# Fitting a nanobody to RsfS

How do you grip a protein surface on which aromatic rings and leucines lie among charged side chains? Burying the greasy parts is generally favorable, but any polar group stripped of water needs a new partner. That is the problem posed by our target, the bacterial ribosomal silencing factor RsfS. Nothing here is measured in a lab: the structures are predicted, and each effect is judged from the computed interface.

Here is the target: MYVIMTSRTLARKLAKVIVDHKGQDIVVLDFRKHSGFTDFFVICSGTSDRHVKAITDALDEELIKLKEKPIGREGYSLGHWSVLDYGNVVVHIFHALERKYYRLDQLWYDIPRISFKDITV

And here is the starting nanobody: QVQLQESGGGLVQPGGSLRLSCAASGRLGGLSLDSWFRQAPGKEREFVAVAIGGSNRTFYADSVQGRFTVSRDDAKNTVYLQMNSLKPEDTAVYYCAILVQTSSGRLERYWGQGTQVTVSA

Structure prediction before any mutation:
Amino acid sequence: MYVIMTSRTLARKLAKVIVDHKGQDIVVLDFRKHSGFTDFFVICSGTSDRHVKAITDALDEELIKLKEKPIGREGYSLGHWSVLDYGNVVVHIFHALERKYYRLDQLWYDIPRISFKDITV
Amino acid sequence: QVQLQESGGGLVQPGGSLRLSCAASGRLGGLSLDSWFRQAPGKEREFVAVAIGGSNRTFYADSVQGRFTVSRDDAKNTVYLQMNSLKPEDTAVYYCAILVQTSSGRLERYWGQGTQVTVSA
């Protein structure tokens, strides 16, 4: 029997993995008002190319345990920007310096941020 | 090094449509943020739309949701913004901005010079 997981619960679990692996500047964006798009972005930073890759690996391991298969995975081998697309949740892992330098958070400044009370961000 | 050239702007009546094009001089690769921004006279530049290259995910500012569509033609190395149901408040200079992951893995952002869209009342 498959366990039905809401997109919000998936976003929470992925955010927890990121925190546990020392991901920085974690932001969860709520796109649910944008019908036909994803429900959530989970955005974080790694401090090095190896850290970006390590966070990505940890997320992949967690999704295997949850029996969630990504629709797409981009950028992993280069270590500056990884995208894990799980349909209703999309994860972006950026190298911290490039996220700051290019002010990438401005792309989504109008999108509500949410927090999970059992996860310190 | 990538250069961007916008085209397709012009004068249109309310309710009309325009399609903006952003042609890149070099190949954009797979992973990118293909963005459109606009700036009306006397206002700050604001986000309009983004497509995540490689994953086919798109996102729109609330003010244009349902009216504008961003897309990409990889063979032509061109990003598009289809603007329907245009309103006077859409009057602005429209800029494309593409954040791309280079072959070295680093991120670079390129801006076009802008194209004027005028929606007459």
């Amino acid at each position: 029997m498959y366990v039905i997981m809401t997109s919000r619960t998936l976003a929470r679990k992925l955010a927890k993995v990121i925190v546990d692996h020392k991901g920085q500047d974690i932001v969860v964006l709520d796109f649910r008002k944008h019908s036909g798009f994803t429900d959530f972005f989970v955005i974080c930073s790694g401090t090095s190319d190896r850290h970006v890759k390590a966070i990505t690996d940890a997320l992949d391991e967690e999704l295997i345990k949850l029996k969630e298969k990504p629709i797409g995975r981009e950028g992993y081998s280069l270590g500056h920007w990884s995208v894990l697309d799980y349909g209703n949740v999309v994860v972006h892992i950026f190298h911290a310096l490039e996220r700051k330098y290019y002010r990438l958070d401005q792309l989504w400044y109008d999108i509500p941020r949410i927090s999970f009370k059992d996860i310190t961000v | 090094q990538v250069q961007l050239q916008e085209s397709g702007g012009g004068l249109v009546q309310p309710g009309g449509s325009l399609r903006l094009s952003c042609a890149a001089s070099g190949r954009l690769g797979g992973l990118s943020l293909d963005s459109w921004f606009r700036q009306a006279p006397g206002k700050e530049r604001e986000f309009v739309a983004v497509a995540i290259g490689g994953s086919n995910r798109t996102f729109y500012a609330d003010s244009v949701q349902g009216r504008f569509t961003v897309s990409r033609d990889d063979a032509k190395n061109t990003v598009y913004l289809q603007m329907n149901s245009l309103k006077p408040e859409d009057t602005a200079v429209y800029y494309c901005a593409i954040l791309v992951q280079t072959s070295s893995g680093r991120l670079e952002r390129y801006w076009g010079q802008g194209t004027q869209v005028t929606v007459s009342a």

Numbering runs sequentially along each chain, without an antibody scheme. The binder begins with all three CDR loops and some framework touching RsfS. We compare each variant with the parent sequence, meaning the best design so far.

## Leu33→Val

We begin in CDR1, where the binder's Leu33 rests against the target's Trp81. With valine there, computed binding goes down, and no reliable binding arrangement emerges. Valine is shorter and branches closer to the backbone, so it may lack the necessary reach. We keep leucine.

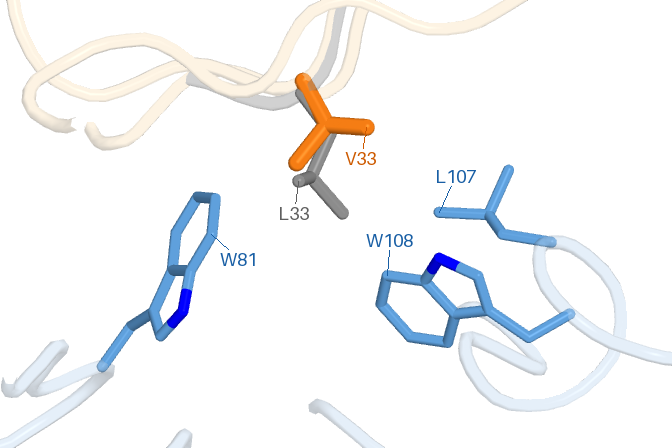
Leu33→Val near target Trp81, Leu107 and Trp108, with the old side chain gray, the new one orange and target residues blue. The close-ups each come from a single predicted structure, whose polar contacts are dashed; some don't hold up in repeat predictions, and the text doesn't count them.

## Leu107→Gly

In CDR3, the binder's Leu107 touches target Trp81, Phe94, Glu98 and Tyr102, and its backbone hydrogen-bonds to the last two. Glycine is predicted to be damaging. The nanobody's placement becomes uncertain, plausibly because glycine leaves those rings uncovered and loosens the loop. The parent sequence stands.

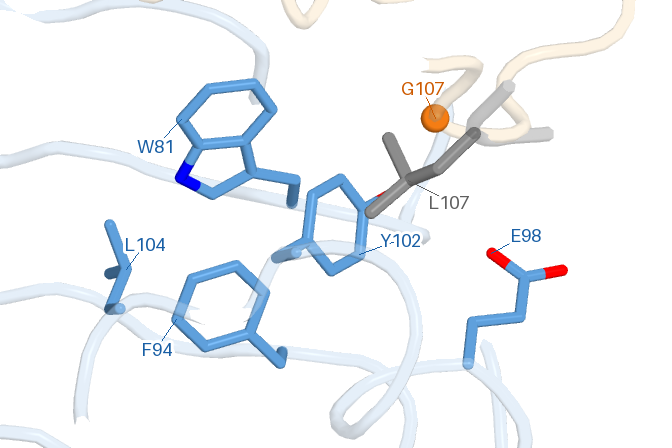
Leu107→Gly among target Trp81, Phe94, Glu98, Tyr102 and Leu104.

## Leu107→Pro + Glu108→Tyr + Arg109→Val

Now the same leucine changes along with its neighbors. Binder Glu108 only grazes target Tyr102, while Arg109 lies against that tyrosine and hydrogen-bonds to its backbone. Computed binding goes up sharply, and this becomes the parent sequence.

Pro107 nestles among target His80, Trp81, Phe94, Glu98 and Leu104. Tyr108 meets target Tyr102, and Val109 reaches the target's Leu107. The whole nanobody also shifts: its Leu33 leaves target Trp81 for Phe41, and its Phe47 leaves target Leu107 for Asp110. A stiffer loop with a better nonpolar fit is a reasonable explanation, but we cannot credit any one change.

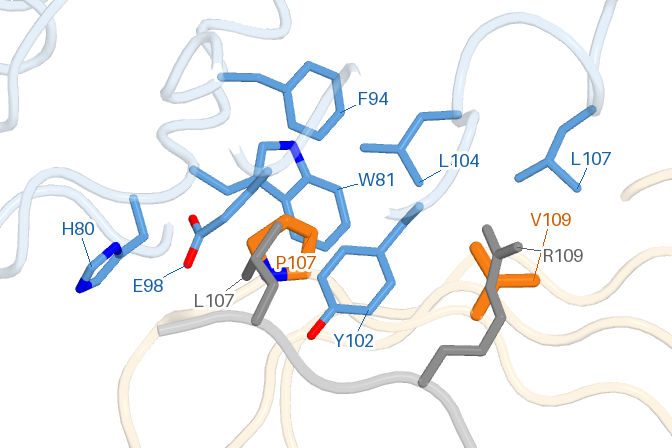
Leu107→Pro + Arg109→Val with target His80, Trp81, Phe94, Glu98, Tyr102, Leu104 and Leu107.

## Leu33→Val in the shifted interface

The binder's Leu33 now lies against target Phe41 and Trp108. What does valine do in this setting? It is predicted to be strongly damaging, so leucine stays.

Val33 misses Phe41 and only brushes Trp108. Farther away, hydrogen bonds to target His34 and the backbone of target Phe37 disappear, suggesting that a shorter side chain here disturbs how the whole binder sits.

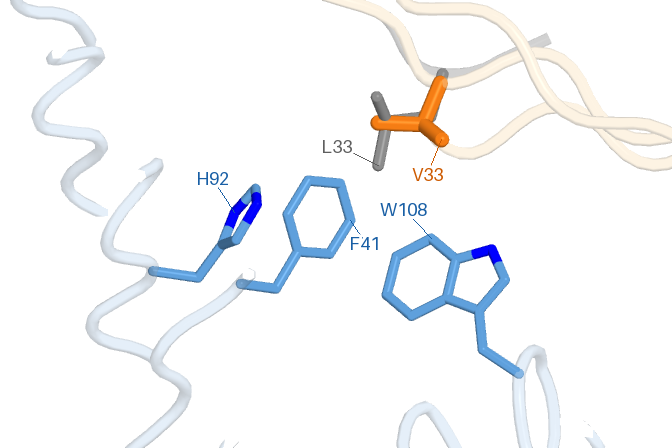
Leu33→Val beside target Phe41, His92 and Trp108.

## Val100→Gly + Pro107→Arg + Tyr108→Phe

Back in CDR3, Val100 skims target Trp81, Pro107 occupies the patch around target Trp81 and Phe94, and Tyr108 leans on target Tyr102. With all three replaced, computed binding goes far down, and the variant is dropped.

There is no dependable structure to inspect. Forcing a long, charged arginine into proline's compact site could be costly, though the other changes may contribute.

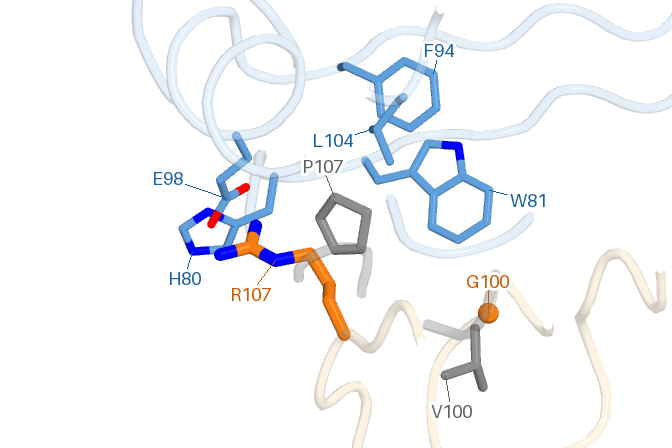
Pro107→Arg + Val100→Gly overlaid on the parent's pose, with target His80, Trp81, Phe94, Glu98 and Leu104.

## Arg57→Val + Val100→Leu

Arg57, in CDR2, forms a salt bridge with target Asp85, lies against target Phe37, and hydrogen-bonds to the target backbone at Phe37 and Gly87. Binder Val100 has just its glancing contact with target Trp81. This pair is predicted to be severely damaging and is not kept.

Val57 still touches target Phe37 but cannot make the polar links, and Leu100 gets no better hold on Trp81. Losing arginine's network seems the likelier cause, although the changes are not separated.

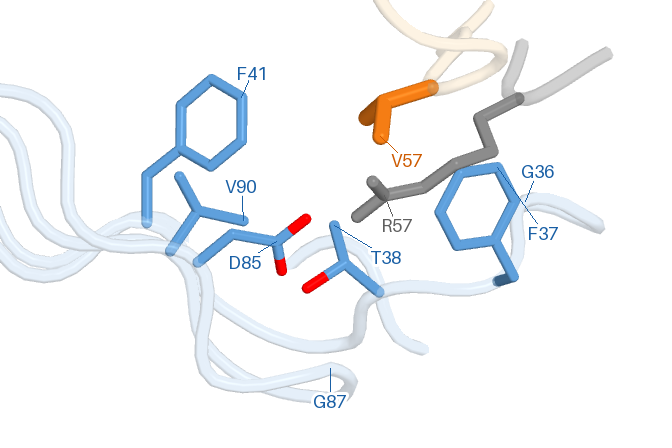
Arg57→Val with target residues including Gly36, Phe37, Asp85 and Gly87.

## Leu31→Ile

Leu31 in CDR1 covers target Glu74, Trp81 and Val83. Isoleucine is predicted to be tolerated, with computed binding about level. It touches the same residues, so this spot apparently accepts either branching pattern. With no clear gain, the parent sequence keeps leucine.

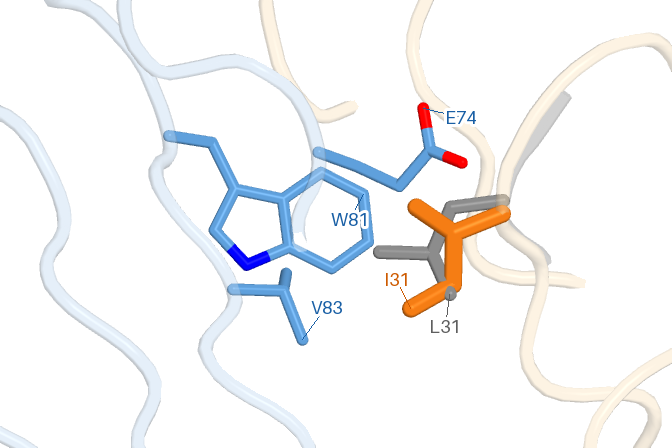
Leu31→Ile against target Glu74, Trp81 and Val83.

## Arg106→Tyr

Consider Arg106 in CDR3, which contacts target His80 and makes a salt bridge with target Glu98. When tyrosine takes its place, computed binding goes up, and we carry the change forward.

Tyr106 lies against both residues, although the salt bridge is gone, as is a hydrogen bond from binder Gln65 to target His34. Perhaps the ring fits this surface better. A salt bridge can also be worth little when water competes for both charges.

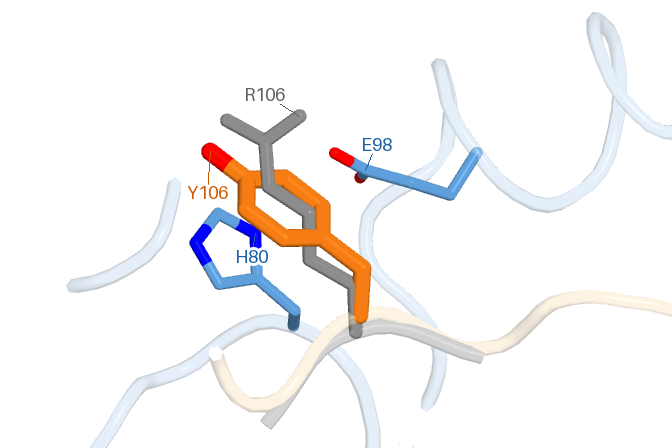
Arg106→Tyr next to target His80 and Glu98.

## Leu33→Asp

We return to binder Leu33, still against target Phe41 and Trp108. Aspartate is predicted to be highly damaging, and we retain leucine. No trustworthy complex results, but the likely difficulty is that a short carboxylate would give up water for nonpolar rings that offer little in return.

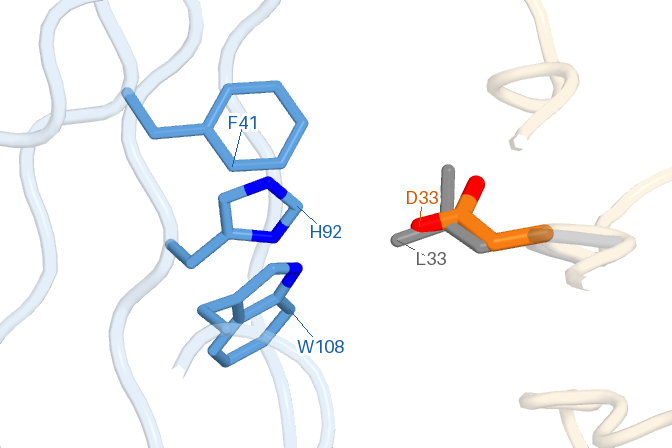
Leu33→Asp superimposed on the parent's pose, near target Phe41, His92 and Trp108.

## Leu33→Arg + Thr58→Asn + Tyr108→Ser

This variant alters every CDR. Leu33 contacts target Phe41 and Trp108, Thr58 shares a backbone-to-backbone hydrogen bond with target Gly36, and Tyr108 touches target Tyr102. Computed binding goes down steeply, leaving the parent sequence in place.

The binding geometry is uncertain. A charge at position 33 may again be the trouble, but the other two changes cannot be ruled out.

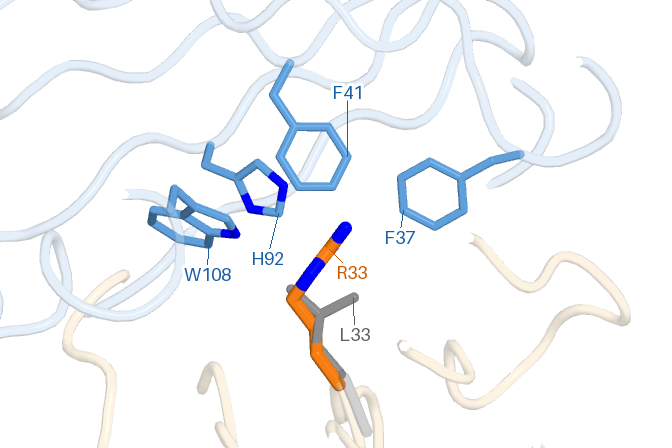
Leu33→Arg placed on the parent's pose, with target Phe37, Phe41, His92 and Trp108.

## Leu31→Ala + Tyr106→Phe + Tyr108→Thr

Here the binder's Leu31 starts on target Glu74, Trp81 and Val83, its Tyr106 on target His80 and Glu98, and its Tyr108 on target Tyr102. Together the changes are predicted to be very damaging, and none is kept.

We get no convincing placement. Alanine and threonine offer less surface, and phenylalanine lacks tyrosine's hydroxyl, so several losses may add up.

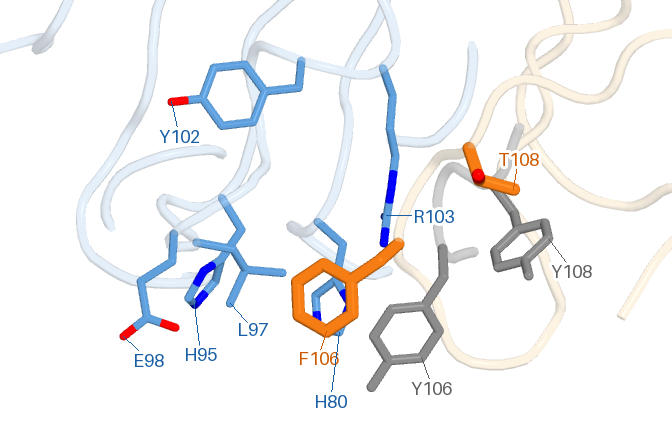
Tyr106→Phe + Tyr108→Thr with target residues including His80, Glu98 and Tyr102.

## Arg57→Tyr + Thr58→Glu + Phe59→Asn

Now take a continuous stretch of CDR2. Arg57 bonds to target Asp85 and nearby backbone, Thr58 pairs with target Gly36, and Phe59 sits among the target's Phe31, His34, Phe37 and Ile111. Computed binding goes down a long way, so the parent sequence stays.

The new contacts cannot be assigned reliably. Removing a charged anchor and an aromatic one together probably leaves this loop with little grip.

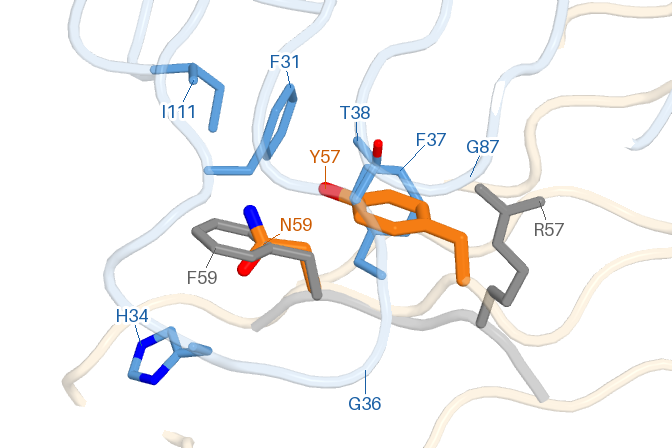
Arg57→Tyr + Phe59→Asn overlaid on the parent's pose, with target residues including Phe31, His34, Phe37, Gly87 and Ile111.

## Thr58→Ala + Tyr106→Arg

Binder Thr58 has its backbone bond to target Gly36, and Tyr106 lies on target His80 and Glu98. The combination is predicted to be strongly damaging and is set aside.

Arg106 recovers the Glu98 salt bridge, but Ala58 loses the backbone bond, and binder Leu33 slips from target Phe41 to Trp81. We already saw tyrosine favored at 106. Threonine may matter too, by shaping the backbone that makes the bond.

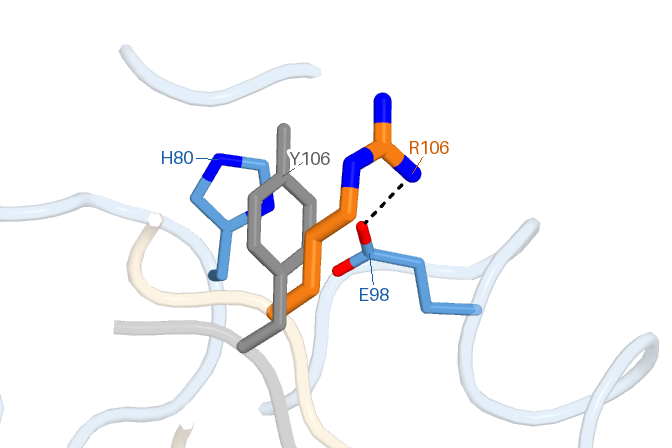
Tyr106→Arg beside target His80 and Glu98.

## Ser104→Gly + Tyr108→Arg

In CDR3, Ser104 lightly brushes target Leu78 and His80, while Tyr108 rests on target Tyr102. These changes are predicted to be advantageous, and both enter the parent sequence.

Locally, little differs: Gly104 remains peripheral, and Arg108 still lies on Tyr102. Elsewhere, framework Arg45 gains a hydrogen bond to target Gln106, while some contacts with target Trp81, Leu107 and Trp108 are lost. The contacts do not clearly explain the gain, nor tell us which change supplies it.

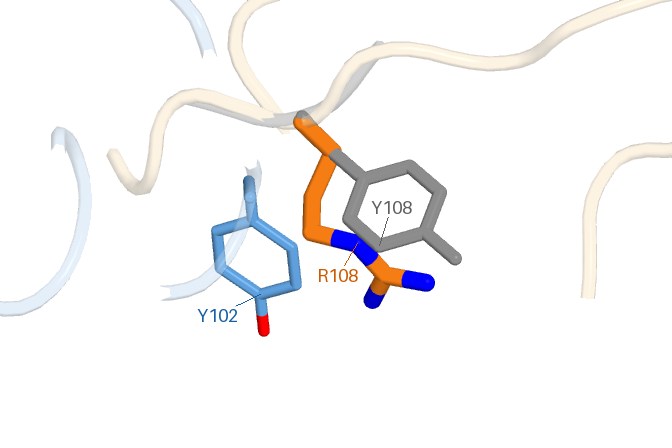
Tyr108→Arg alongside target Tyr102.

## Thr58→Ala + Gly104→Ser + Arg108→Pro

The binder's Thr58 pairs with target Gly36, its Gly104 grazes target Leu78 and His80, and its Arg108 contacts target Tyr102. On replacing them, computed binding goes down heavily, and the variant is discarded.

No well-defined complex emerges. A second consecutive proline might distort CDR3, and alanine at 58 again accompanies a large drop, though it is never tested alone.

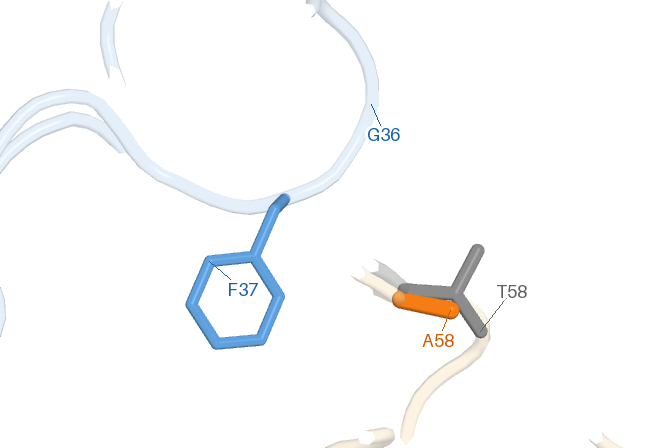
Thr58→Ala mapped onto the parent's pose, near target Gly36 and Phe37.

## Ser104→Gly + Arg106→Tyr + Leu107→Pro + Glu108→Arg + Arg109→Val, taken together

The best design overall carries these five changes, all in CDR3. Its computed binding is far above that of the start, and its interface is predicted with confidence.

Here is its sequence: QVQLQESGGGLVQPGGSLRLSCAASGRLGGLSLDSWFRQAPGKEREFVAVAIGGSNRTFYADSVQGRFTVSRDDAKNTVYLQMNSLKPEDTAVYYCAILVQTSGGYPRVYWGQGTQVTVSA

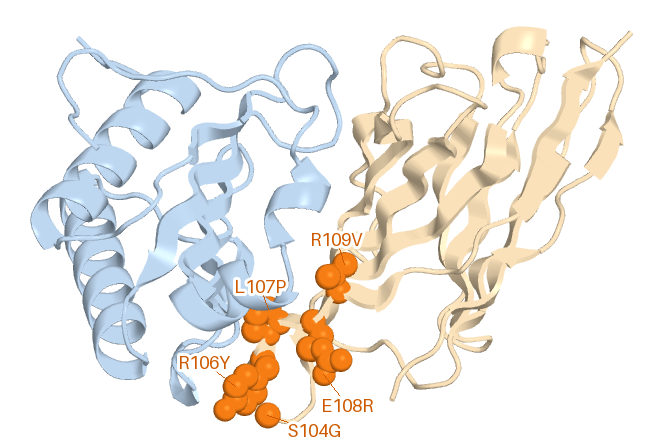
The whole final complex, with RsfS pale blue, the nanobody pale orange and side chains that differ from the start as orange spheres.

So what does RsfS want from a binder? In CDR3, the predictions favor tyrosine over arginine at 106, against target His80 and Glu98. They favor compact, nonpolar residues at 107 and 109, supported here as a group: proline by target Trp81 and Phe94, and valine by target Tyr102, Leu104 and Leu107. Position 108 can cover target Tyr102 with a ring or a long side chain, and does best as arginine paired with Gly104.

In CDR1, they favor leucine at 33 against target Phe41, and either leucine or isoleucine at 31. In CDR2, where the evidence comes from combined changes, they favor keeping Arg57 for target Asp85 and backbone groups, Thr58 beside target Gly36, and Phe59 among the target's rings.

The predictions argue against shortening or charging position 33 and against glycine at 107. Less directly, they also disfavor arginine at 107, small residues or proline at 108, and dismantling the polar and aromatic anchors of CDR2.